User: The target is the DUF4258 domain-containing protein from Eubacteriales, possibly just one domain of it.

Target sequence: MDPKIVIRRAAENEEYYFDLPHALEEADKDAITVYDVEEVMIKGKINQKNPSKNRYRLRYKDIQIVVELVNCEVNIITVMREDRRDNYGKNL

Starting nanobody, numbered sequentially along the chain: QVQLVETGGGLVQAGGSLRLSCVASGGTSDIYRMGWFRQAPGKERDFVAGILLRDGTTYYQDSVKGRFTISRDNAKNTVYLQMNSLKPEDTAVYYCKARLGVRPGSLLTDDVWGRGTLVTVSS

Structure prediction before any mutation:
């Protein structure tokens, strides 16, 4: 199944998990809400893939998230707000 | 203190239409998404349709795309589900749900469910 479809459906169904405490610490740094994360999952696009780890970077507006698909779970590994002065297009 | 009340369920012939309404009351300003879920007998509750309140973006389970339409009336704090071309497999209790909790830096949410309205589609 297409990873983007899996990630979108996870947000729609509210069946996803955050990698704690890391994702919470990053959300706090950048003032990110669950709504911002769900908006990226539903409306965002995958702009980077690491298939060997089943990891995907998604972007919508100034928010990026990294998602890992493991054991039929959608896990939000990290979240961040782009800083345009840091050339926000850099890949991880 | 958010409360959700669904109306509009009933019995309808296959191919028919129904319109469900969900009226939200109480402290509704913190709601950021609303949606419809359904539970058929012996099954888990399943997503049907949702709407993001910031910009009105709608999204649907694949099995209802093109047949169901979610919409809202902000002046009445009401979300609608227009159900067309109904099939017996659409028979379920339909629940309205609101998700609150947009505090920056917190990954916590608060979910509010309606009591549900029964939709029965006969062949």
């Amino acid at each position: 199944m297409d990873p983007k479809i899996v990630i979108r459906r996870a947000a729609e169904n509210e069946e996803y998990y955050f990698d704690l405490p890391h994702a919470l610490e990053e959300a706090d740094k950048d003032a990110i809400t669950v709504y911002d994360v769900e908006e990226v999952m539903i409306k965002g696009k995958i702009n980077q893939k690491n298939p060997s780890k089943n990891r995907y970077r998604l972007r919508y507006k100034d928010i990026q998230i990294v998602v890992e698909l493991v054991n039929c779970e959608v896990n939000i590994i990290t979240v961040m707000r782009e800083d345009r002065r840091d050339n926000y297009g850099k890949n991880l | 203190q958010v409360q959700l009340v669904e109306t509009g369920g009933g019995l309808v012939q296959a191919g028919g239409s129904l319109r469900l309404s969900c009226v939200a009351s109480g402290g509704t300003s913190d709601i950021y998404r609303m949606g419809w879920f359904r539970q058929a007998p012996g099954k888990e509750r399943d997503f049907v349709a949702g709407i993001l309140l910031r910009d009105g973006t709608t999204y649907y389970q694949d099995s209802v795309k093109g047949r169901f339409t979610i919409s809202r009336d902000n002046a009445k704090n009401t979300v609608y589900l227009q159900m067309n071309s109904l099939k017996p497999e659409d028979t379920a209790v339909y629940y309205c749900k609101a998700r609150l909790g947009v505090r920056p830096g917190s990954l916590l949410t608060d979910d509010v469910w309606g009591r549900g309205t029964l939709v029965t589609v006969s062949s």

Advisor: All the structures and binding effects here come from computation, not measurement.

User: Glycine in place of the nanobody's Ser106, in CDR3: good idea or bad idea for binding?

Advisor: Bad idea; predicted binding drops, so the starting design remains the template. Serine only brushes the target's Leu24 and Ile32, and glycine is similarly peripheral. Elsewhere, the nanobody's Thr57 loses the target's Lys43. A more flexible loop may be responsible, but the local contacts explain little.

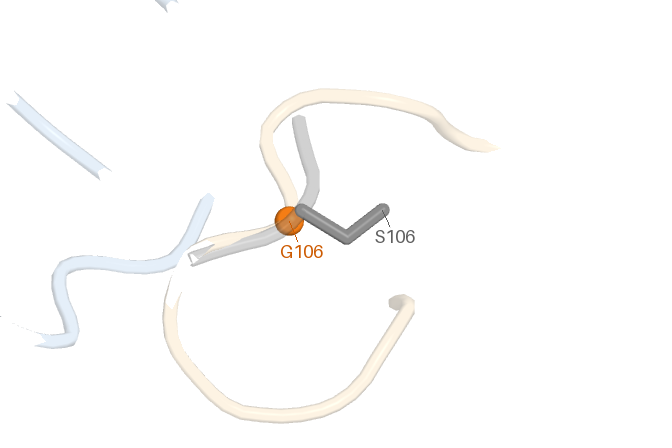
Glycine in place of Ser106, with the old side chain gray, the new orange, and no target residue (otherwise blue) close enough to draw. These views use one predicted model apiece and draw its polar contacts as dashes; the description keeps to bonds found in a majority of the models.

User: Tell me whether glutamate in place of Leu52, in CDR2, gains or loses affinity.

Advisor: It loses a great deal of predicted affinity. Leucine rests against the target's Tyr35, whereas the variant has no reliable docking. Putting a negative charge near the target's Glu38 and Glu39 is probably costly.

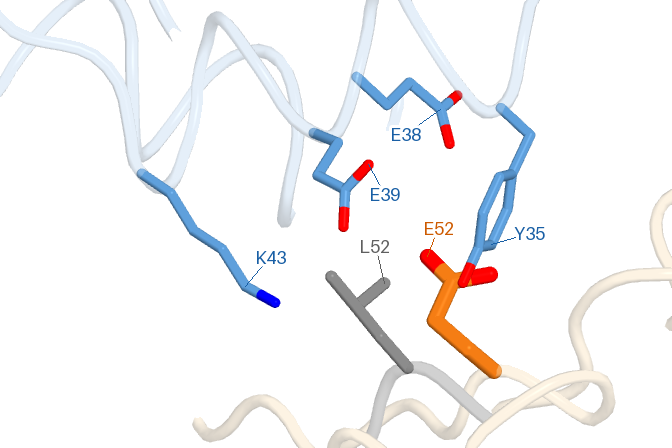
Glutamate in place of Leu52, near the target's Tyr35, Glu38 and Glu39.

User: Is binding better with leucine in place of Tyr59, in CDR2, or not?

Advisor: Better, yes, by prediction, and this becomes the template. Both side chains lie against the target's Glu12 and Ile42, and the nanobody's Arg33 now also leans on Glu12. The smaller leucine may fit more comfortably between those helical residues.

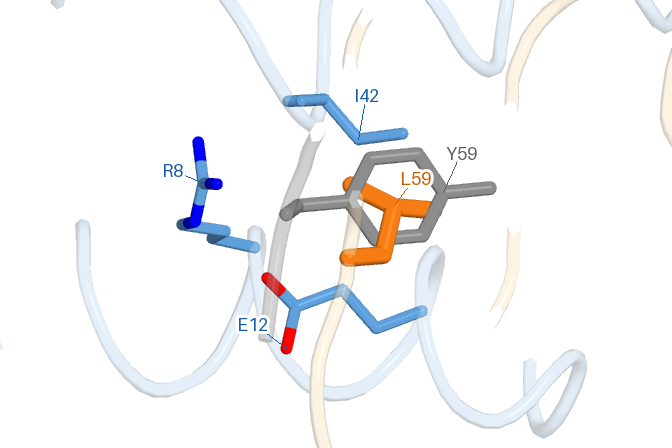
Leucine in place of Tyr59, beside the target's Glu12 and Ile42.

User: Next step: tyrosine in place of CDR2's Arg54, with glycine for Lys97, leucine for Gly101 and glutamine for Val102 in CDR3. Good idea or bad?

Advisor: Bad; modelled binding falls sharply, with no dependable complex. In the template, Arg54 forms salt bridges with the target's Asp36 and Glu39, and Lys97 with its Glu14, while Gly101 and Val102 hardly engage. Removing positive charges from this acidic surface may hurt, though no change is isolated.

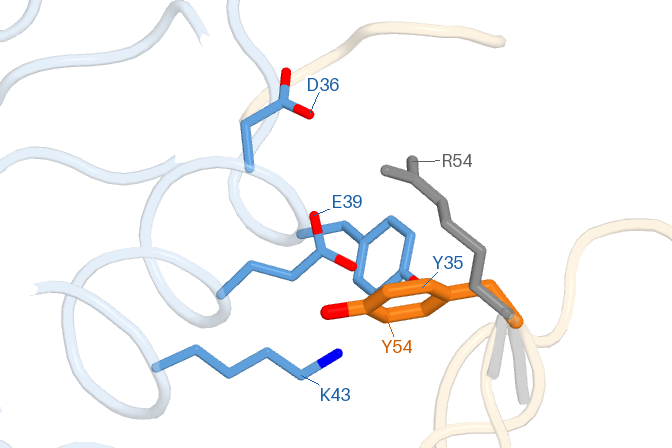
Tyrosine in place of Arg54, overlaid on the earlier pose near the target's Tyr35, Asp36 and Glu39.

User: Does affinity rise or fall with serine in place of CDR1's Arg33, plus isoleucine for Leu52, asparagine for Arg54 and glutamate for Asp55 in CDR2?

Advisor: Predicted affinity falls steeply, and the docking becomes uncertain. Arg33 pairs with the target's Glu14 and Glu38 and hydrogen-bonds to its backbone at Ala11 and Glu12, a span serine cannot cover. Arg54's salt bridges go too, and Asp55's with the target's Lys43 may be disturbed, so the blame cannot be assigned.

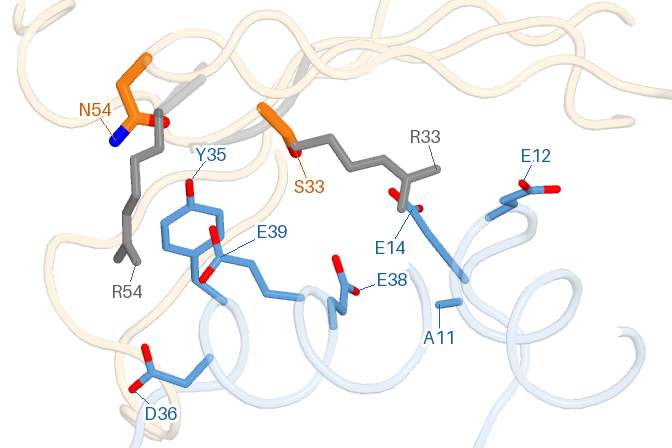
Serine for Arg33 and asparagine for Arg54, overlaid on the earlier pose near the target's Glu14, Asp36, Glu38 and Glu39.

User: Is binding better with threonine in place of Leu52, plus serine for Arg103, threonine for Ser106 and phenylalanine for Leu108 in CDR3?

Advisor: No, it is predicted to be much worse, with no trustworthy placement. All the original residues merely skim the target, around Ile42, Thr33 and Val34, so their contacts do not explain the loss. Altered loop shape is a possibility.

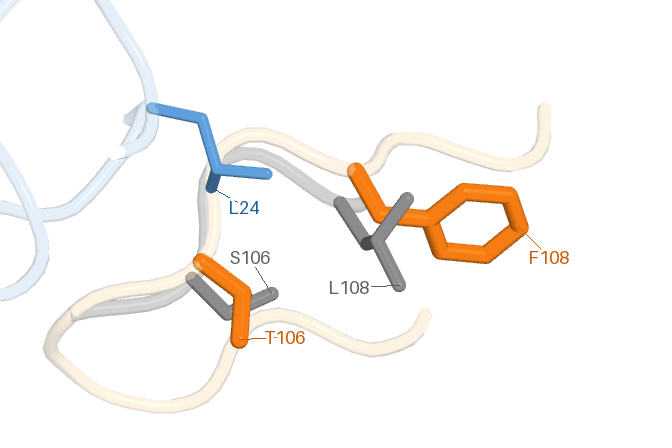
Threonine for Ser106 and phenylalanine for Leu108, with the target's Leu24.

User: Glutamate in place of Thr57, in CDR2: good idea or bad?

Advisor: Bad; computed binding drops. Threonine hydrogen-bonds to the target's Lys43. Glutamate still touches that lysine but forms neither a hydrogen bond nor a salt bridge, and the nanobody's Tyr32 loses the target's Glu38. Opposite charges apparently need the right geometry to help.

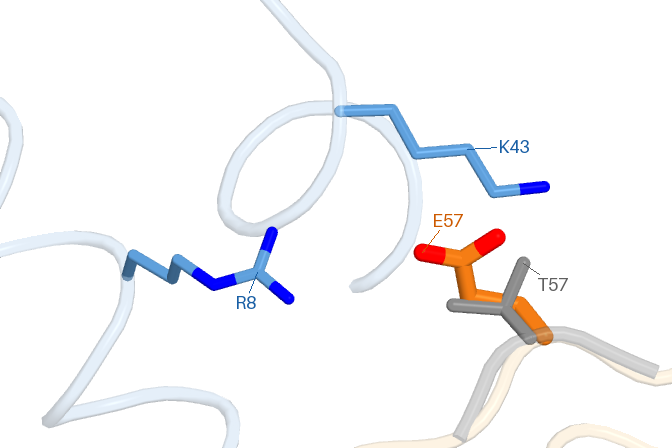
Glutamate in place of Thr57, with the target's Arg8 and Lys43.

User: Tell me whether lysine in place of Thr57, with proline for Leu59, gains or loses affinity.

Advisor: It loses heavily in the prediction, and no convincing complex emerges. Lysine would bring a like charge toward the target's Lys43, while proline could distort the strand that holds position 59 against its Glu12 and Ile42. Either might be responsible.

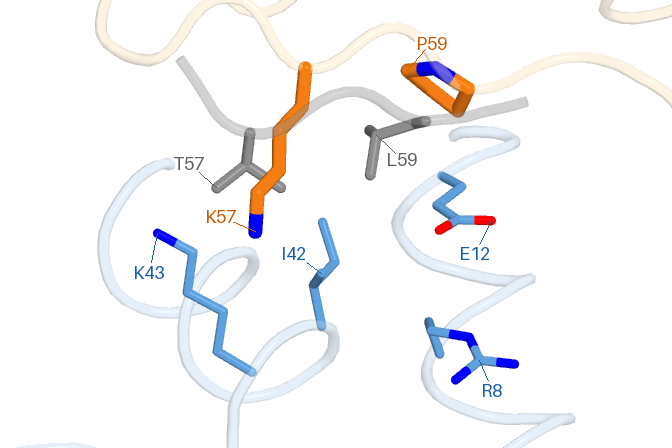
Lysine for Thr57 and proline for Leu59, near the target's Glu12, Ile42 and Lys43.

User: Is binding better with glutamine in place of Lys97 and histidine for Arg99, both in CDR3?

Advisor: No, it is modelled as far worse. Both original residues form salt bridges with the target's loop residue Glu14, and Arg99 also pairs with its Glu38. Glutamine only grazes Glu14; histidine hydrogen-bonds to it but misses Glu38. Polar contact seems a poor substitute for positive charge here.

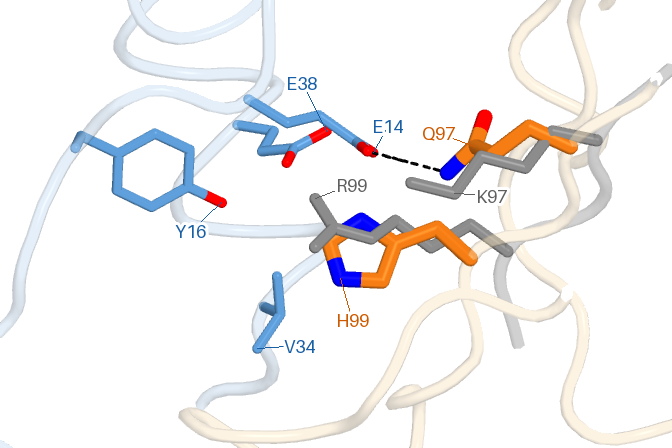
Glutamine for Lys97 and histidine for Arg99, near the target's Glu14 and Glu38.

User: Phenylalanine in place of Leu52, with leucine for Gly101: good idea or bad?

Advisor: Good idea; predicted affinity rises, and both changes enter the template. The template's Leu52 just reached the target's Ile42, whereas phenylalanine sits against both Ile42 and Tyr35. Leu101 settles on the target's Thr33, which glycine only skirted. Added nonpolar contact plausibly outweighs the loss of Arg54's salt bridges, though neither change can be credited alone.

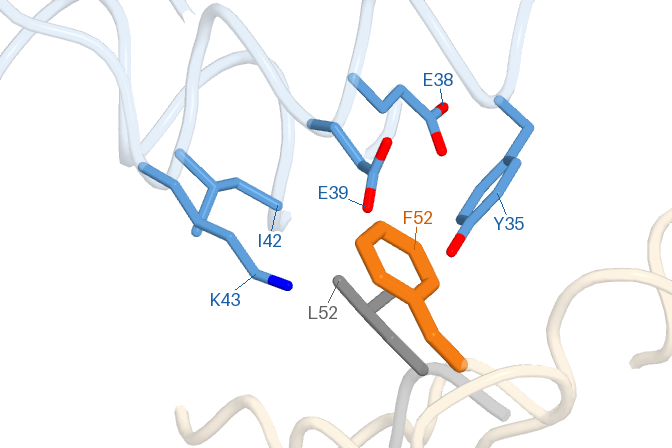
Phenylalanine in place of Leu52, beside the target's Tyr35 and Ile42.

User: Does the next step gain or lose affinity, with proline in place of Arg33, tyrosine for Phe52, arginine for Lys97 and glutamate for CDR3's Gly105?

Advisor: It loses a lot of computed affinity, leaving the binding mode unresolved. Proline cannot reproduce Arg33's salt bridges and hydrogen bonds, and Glu105 would put negative charge near the target's Asp28. The other changes are chemically milder, but their effects cannot be separated.

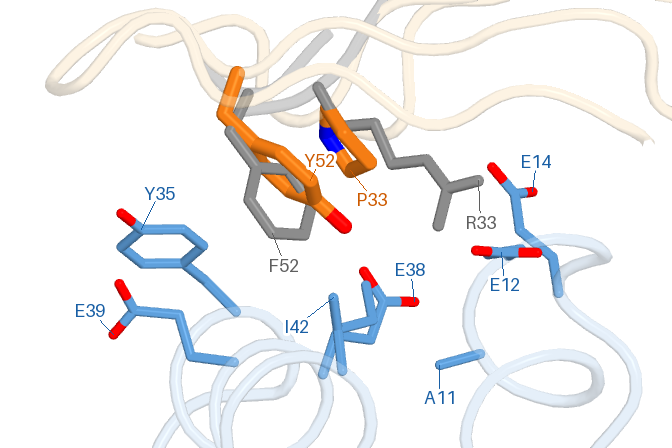
Proline for Arg33 and tyrosine for Phe52, overlaid on the earlier pose near the target's Glu14, Tyr35 and Glu38.

User: Is binding better with tyrosine back in place of Leu59?

Advisor: No, it is predicted to be worse. Tyrosine touches the same target residues, Glu12 and Ile42, but the neighboring Thr57 loses its hold on the target's Lys43. This agrees with the earlier step at 59 and suggests that leucine fits better.

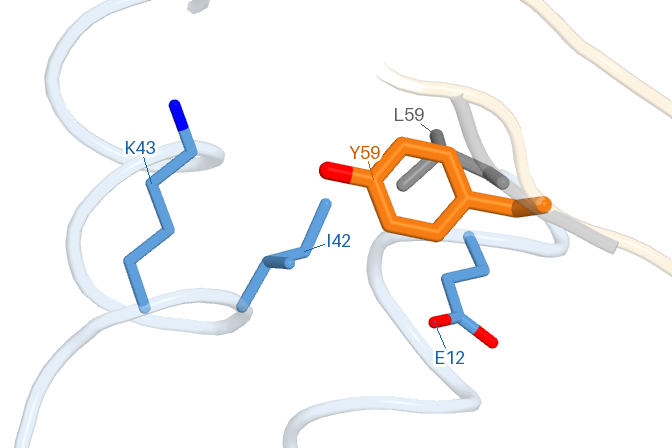
Tyrosine in place of Leu59, near the target's Glu12, Ile42 and Lys43.

User: Within CDR3, histidine in place of Leu101, tyrosine for Gly105, phenylalanine for Leu107 and tryptophan for Thr109: good idea or bad?

Advisor: Bad; expected binding drops substantially. Leu107 nestles into a largely nonpolar target patch including Phe18, Ala23, Leu24, Ala27 and Val34, and phenylalanine loses Ala23 and Val34. His101 keeps the target's Thr33 and Trp109 adds its Phe18, while Tyr105 finds no lasting partner. Together, the rings may be too bulky.

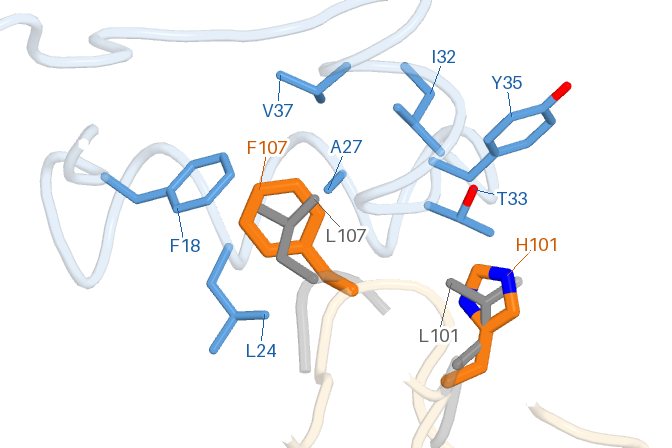
Phenylalanine for Leu107 and histidine for Leu101, near the target's Phe18, Leu24, Ala27 and Thr33.

User: Tell me whether phenylalanine in place of CDR1's Tyr32, with serine for Arg99, gains or loses affinity.

Advisor: It loses much of its predicted affinity and cannot be placed reliably. Tyr32 lies against the target's Tyr35 and hydrogen-bonds to its Glu38, but phenylalanine lacks the hydroxyl. Serine gives up Arg99's salt bridges and probably its hydrogen bond to the target's Tyr16. Both changes thus remove partners of Glu38.

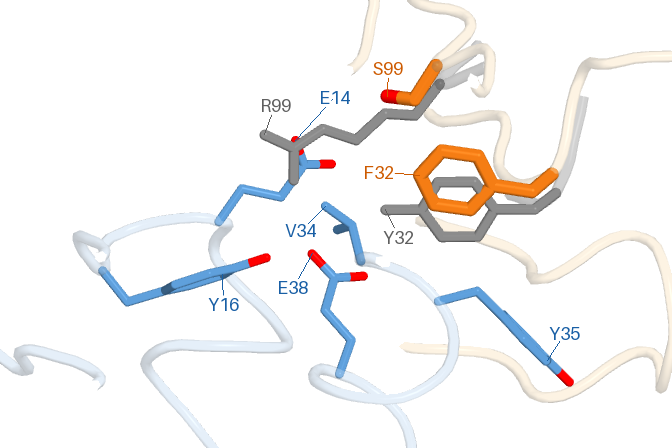
Phenylalanine for Tyr32 and serine for Arg99, near the target's Glu14, Tyr16, Tyr35 and Glu38.

User: Is binding better with leucine in place of Tyr32 and tyrosine for Arg99?

Advisor: No, it is computed to be far worse, again without a credible docking. Leucine cannot hydrogen-bond to the target's Glu38, and tyrosine, though large, offers no positive charge to Glu14 or Glu38. Size alone seems insufficient, although neither position is changed by itself.

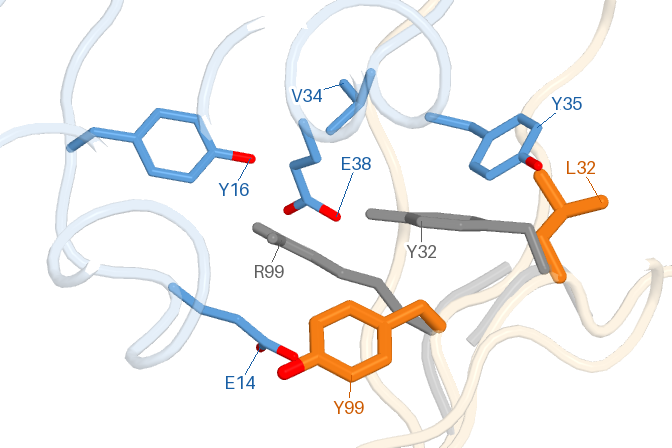
Leucine for Tyr32 and tyrosine for Arg99, overlaid on the earlier pose near the target's Glu14, Tyr35 and Glu38.

User: Lysine in place of Arg33, tyrosine for Phe52, histidine for Gly105 and proline for Ser106: good idea or bad?

Advisor: Bad; modelled binding drops. Lysine keeps arginine's salt bridges but loses the target's Glu12. Tyr52 adds a hydrogen bond to the target's Glu38, Pro106 meets its Leu24 and Ala27 and bonds to Val34 through the backbone, and His105 hardly engages. Meanwhile, Arg99 loses its salt bridge to Glu14 and Leu101 leaves Thr33. The new contacts apparently do not compensate.

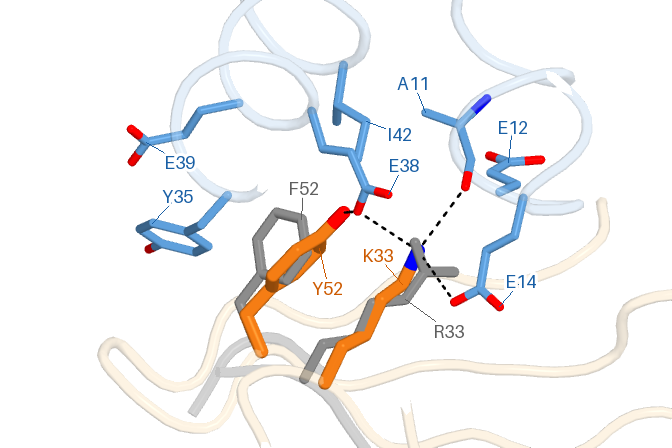
Lysine for Arg33 and tyrosine for Phe52, near the target's Glu12, Glu14, Tyr35 and Glu38.

User: Does affinity rise or fall with threonine in place of Phe52, lysine for Asp55, threonine for Ser106 and serine for Leu107?

Advisor: It falls a long way in the prediction, with no settled binding mode. Small polar residues replace Phe52 and Leu107, which cover nonpolar target surface around Ile42 and Leu24. Lys55 also reverses the charge that pairs with the target's Lys43. Any of these could contribute.

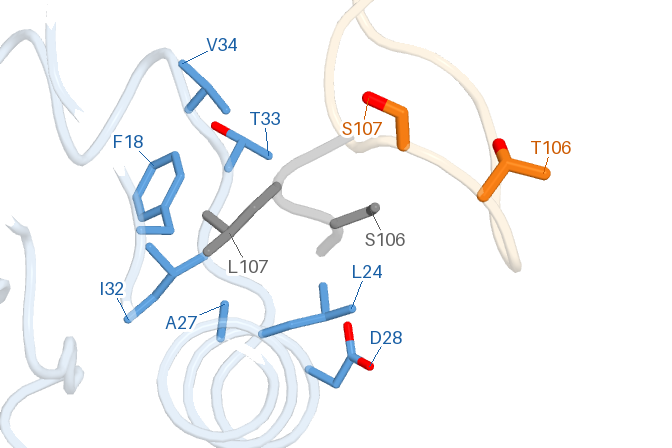
Serine for Leu107 and threonine for Ser106, overlaid on the earlier pose near the target's Phe18, Leu24, Ala27 and Val34.

User: Is binding better with isoleucine in place of CDR2's Leu53, plus arginine for Leu100, glutamine for Gly105 and glutamate for Asp110 in CDR3?

Advisor: Better, yes, as predicted, and this becomes the template. Gln105 rests on the target's Leu24, where glycine only brushed the nearby surface. The nanobody's Ser106 gains hydrogen bonds to the target's Asp28 and Ala27 backbone, though Arg99 loses its bond to Tyr16. Positions 53, 100 and 110 make no sustained target contact before or after. A reseated CDR3 may explain the gain, but no change is isolated.

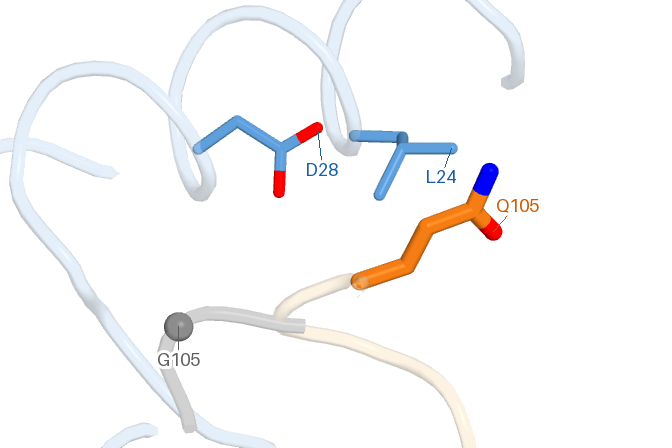
Glutamine in place of Gly105, with the old binder overlaid on the new pose near the target's Leu24 and Asp28.

User: Which design is best overall?

Advisor: That last template, which has a confidently modelled interface and is predicted to bind far better than the start. It carries Phe52, Ile53, Leu59, Arg100, Leu101, Gln105 and Glu110.

Its sequence: QVQLVETGGGLVQAGGSLRLSCVASGGTSDIYRMGWFRQAPGKERDFVAGIFIRDGTTLYQDSVKGRFTISRDNAKNTVYLQMNSLKPEDTAVYYCKARRLVRPQSLLTEDVWGRGTLVTVSS

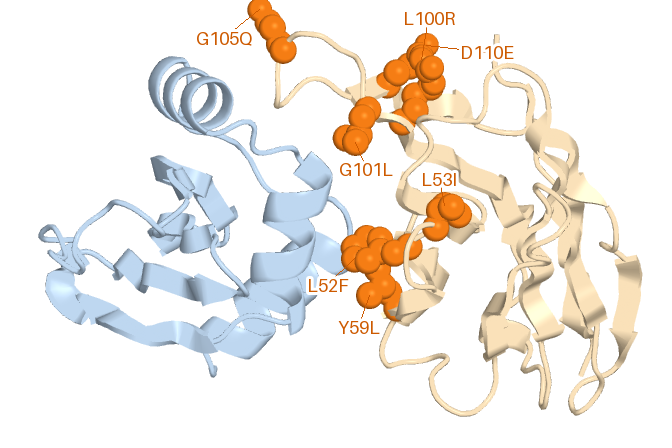
The whole final complex, with the target pale blue, the binder pale orange and the side chains that differ from the start as orange spheres.

User: What does this target want from a binder?

Advisor: The predictions favor long, positive side chains at binder positions 33, 97 and 99, facing the target's Glu14 and Glu38, with Tyr32 adding a hydrogen bond to Glu38. They favor nonpolar cover nearby: phenylalanine at 52 for the target's Tyr35 and Ile42, leucine at 59 for Ile42, leucine at 101 for Thr33, and leucine at 107 for the patch from Phe18 to Val34. At the edges, the binder's Asp55 and Thr57 hold the target's Lys43, while Gln105 and Ser106 engage the helix bearing Leu24 and Asp28.

They disfavor glutamate at 52 or 57, tyrosine at 59 and glycine at 106. Stripping the positive charges or crowding CDR3 with rings also looks best avoided, though that evidence comes only from combined changes.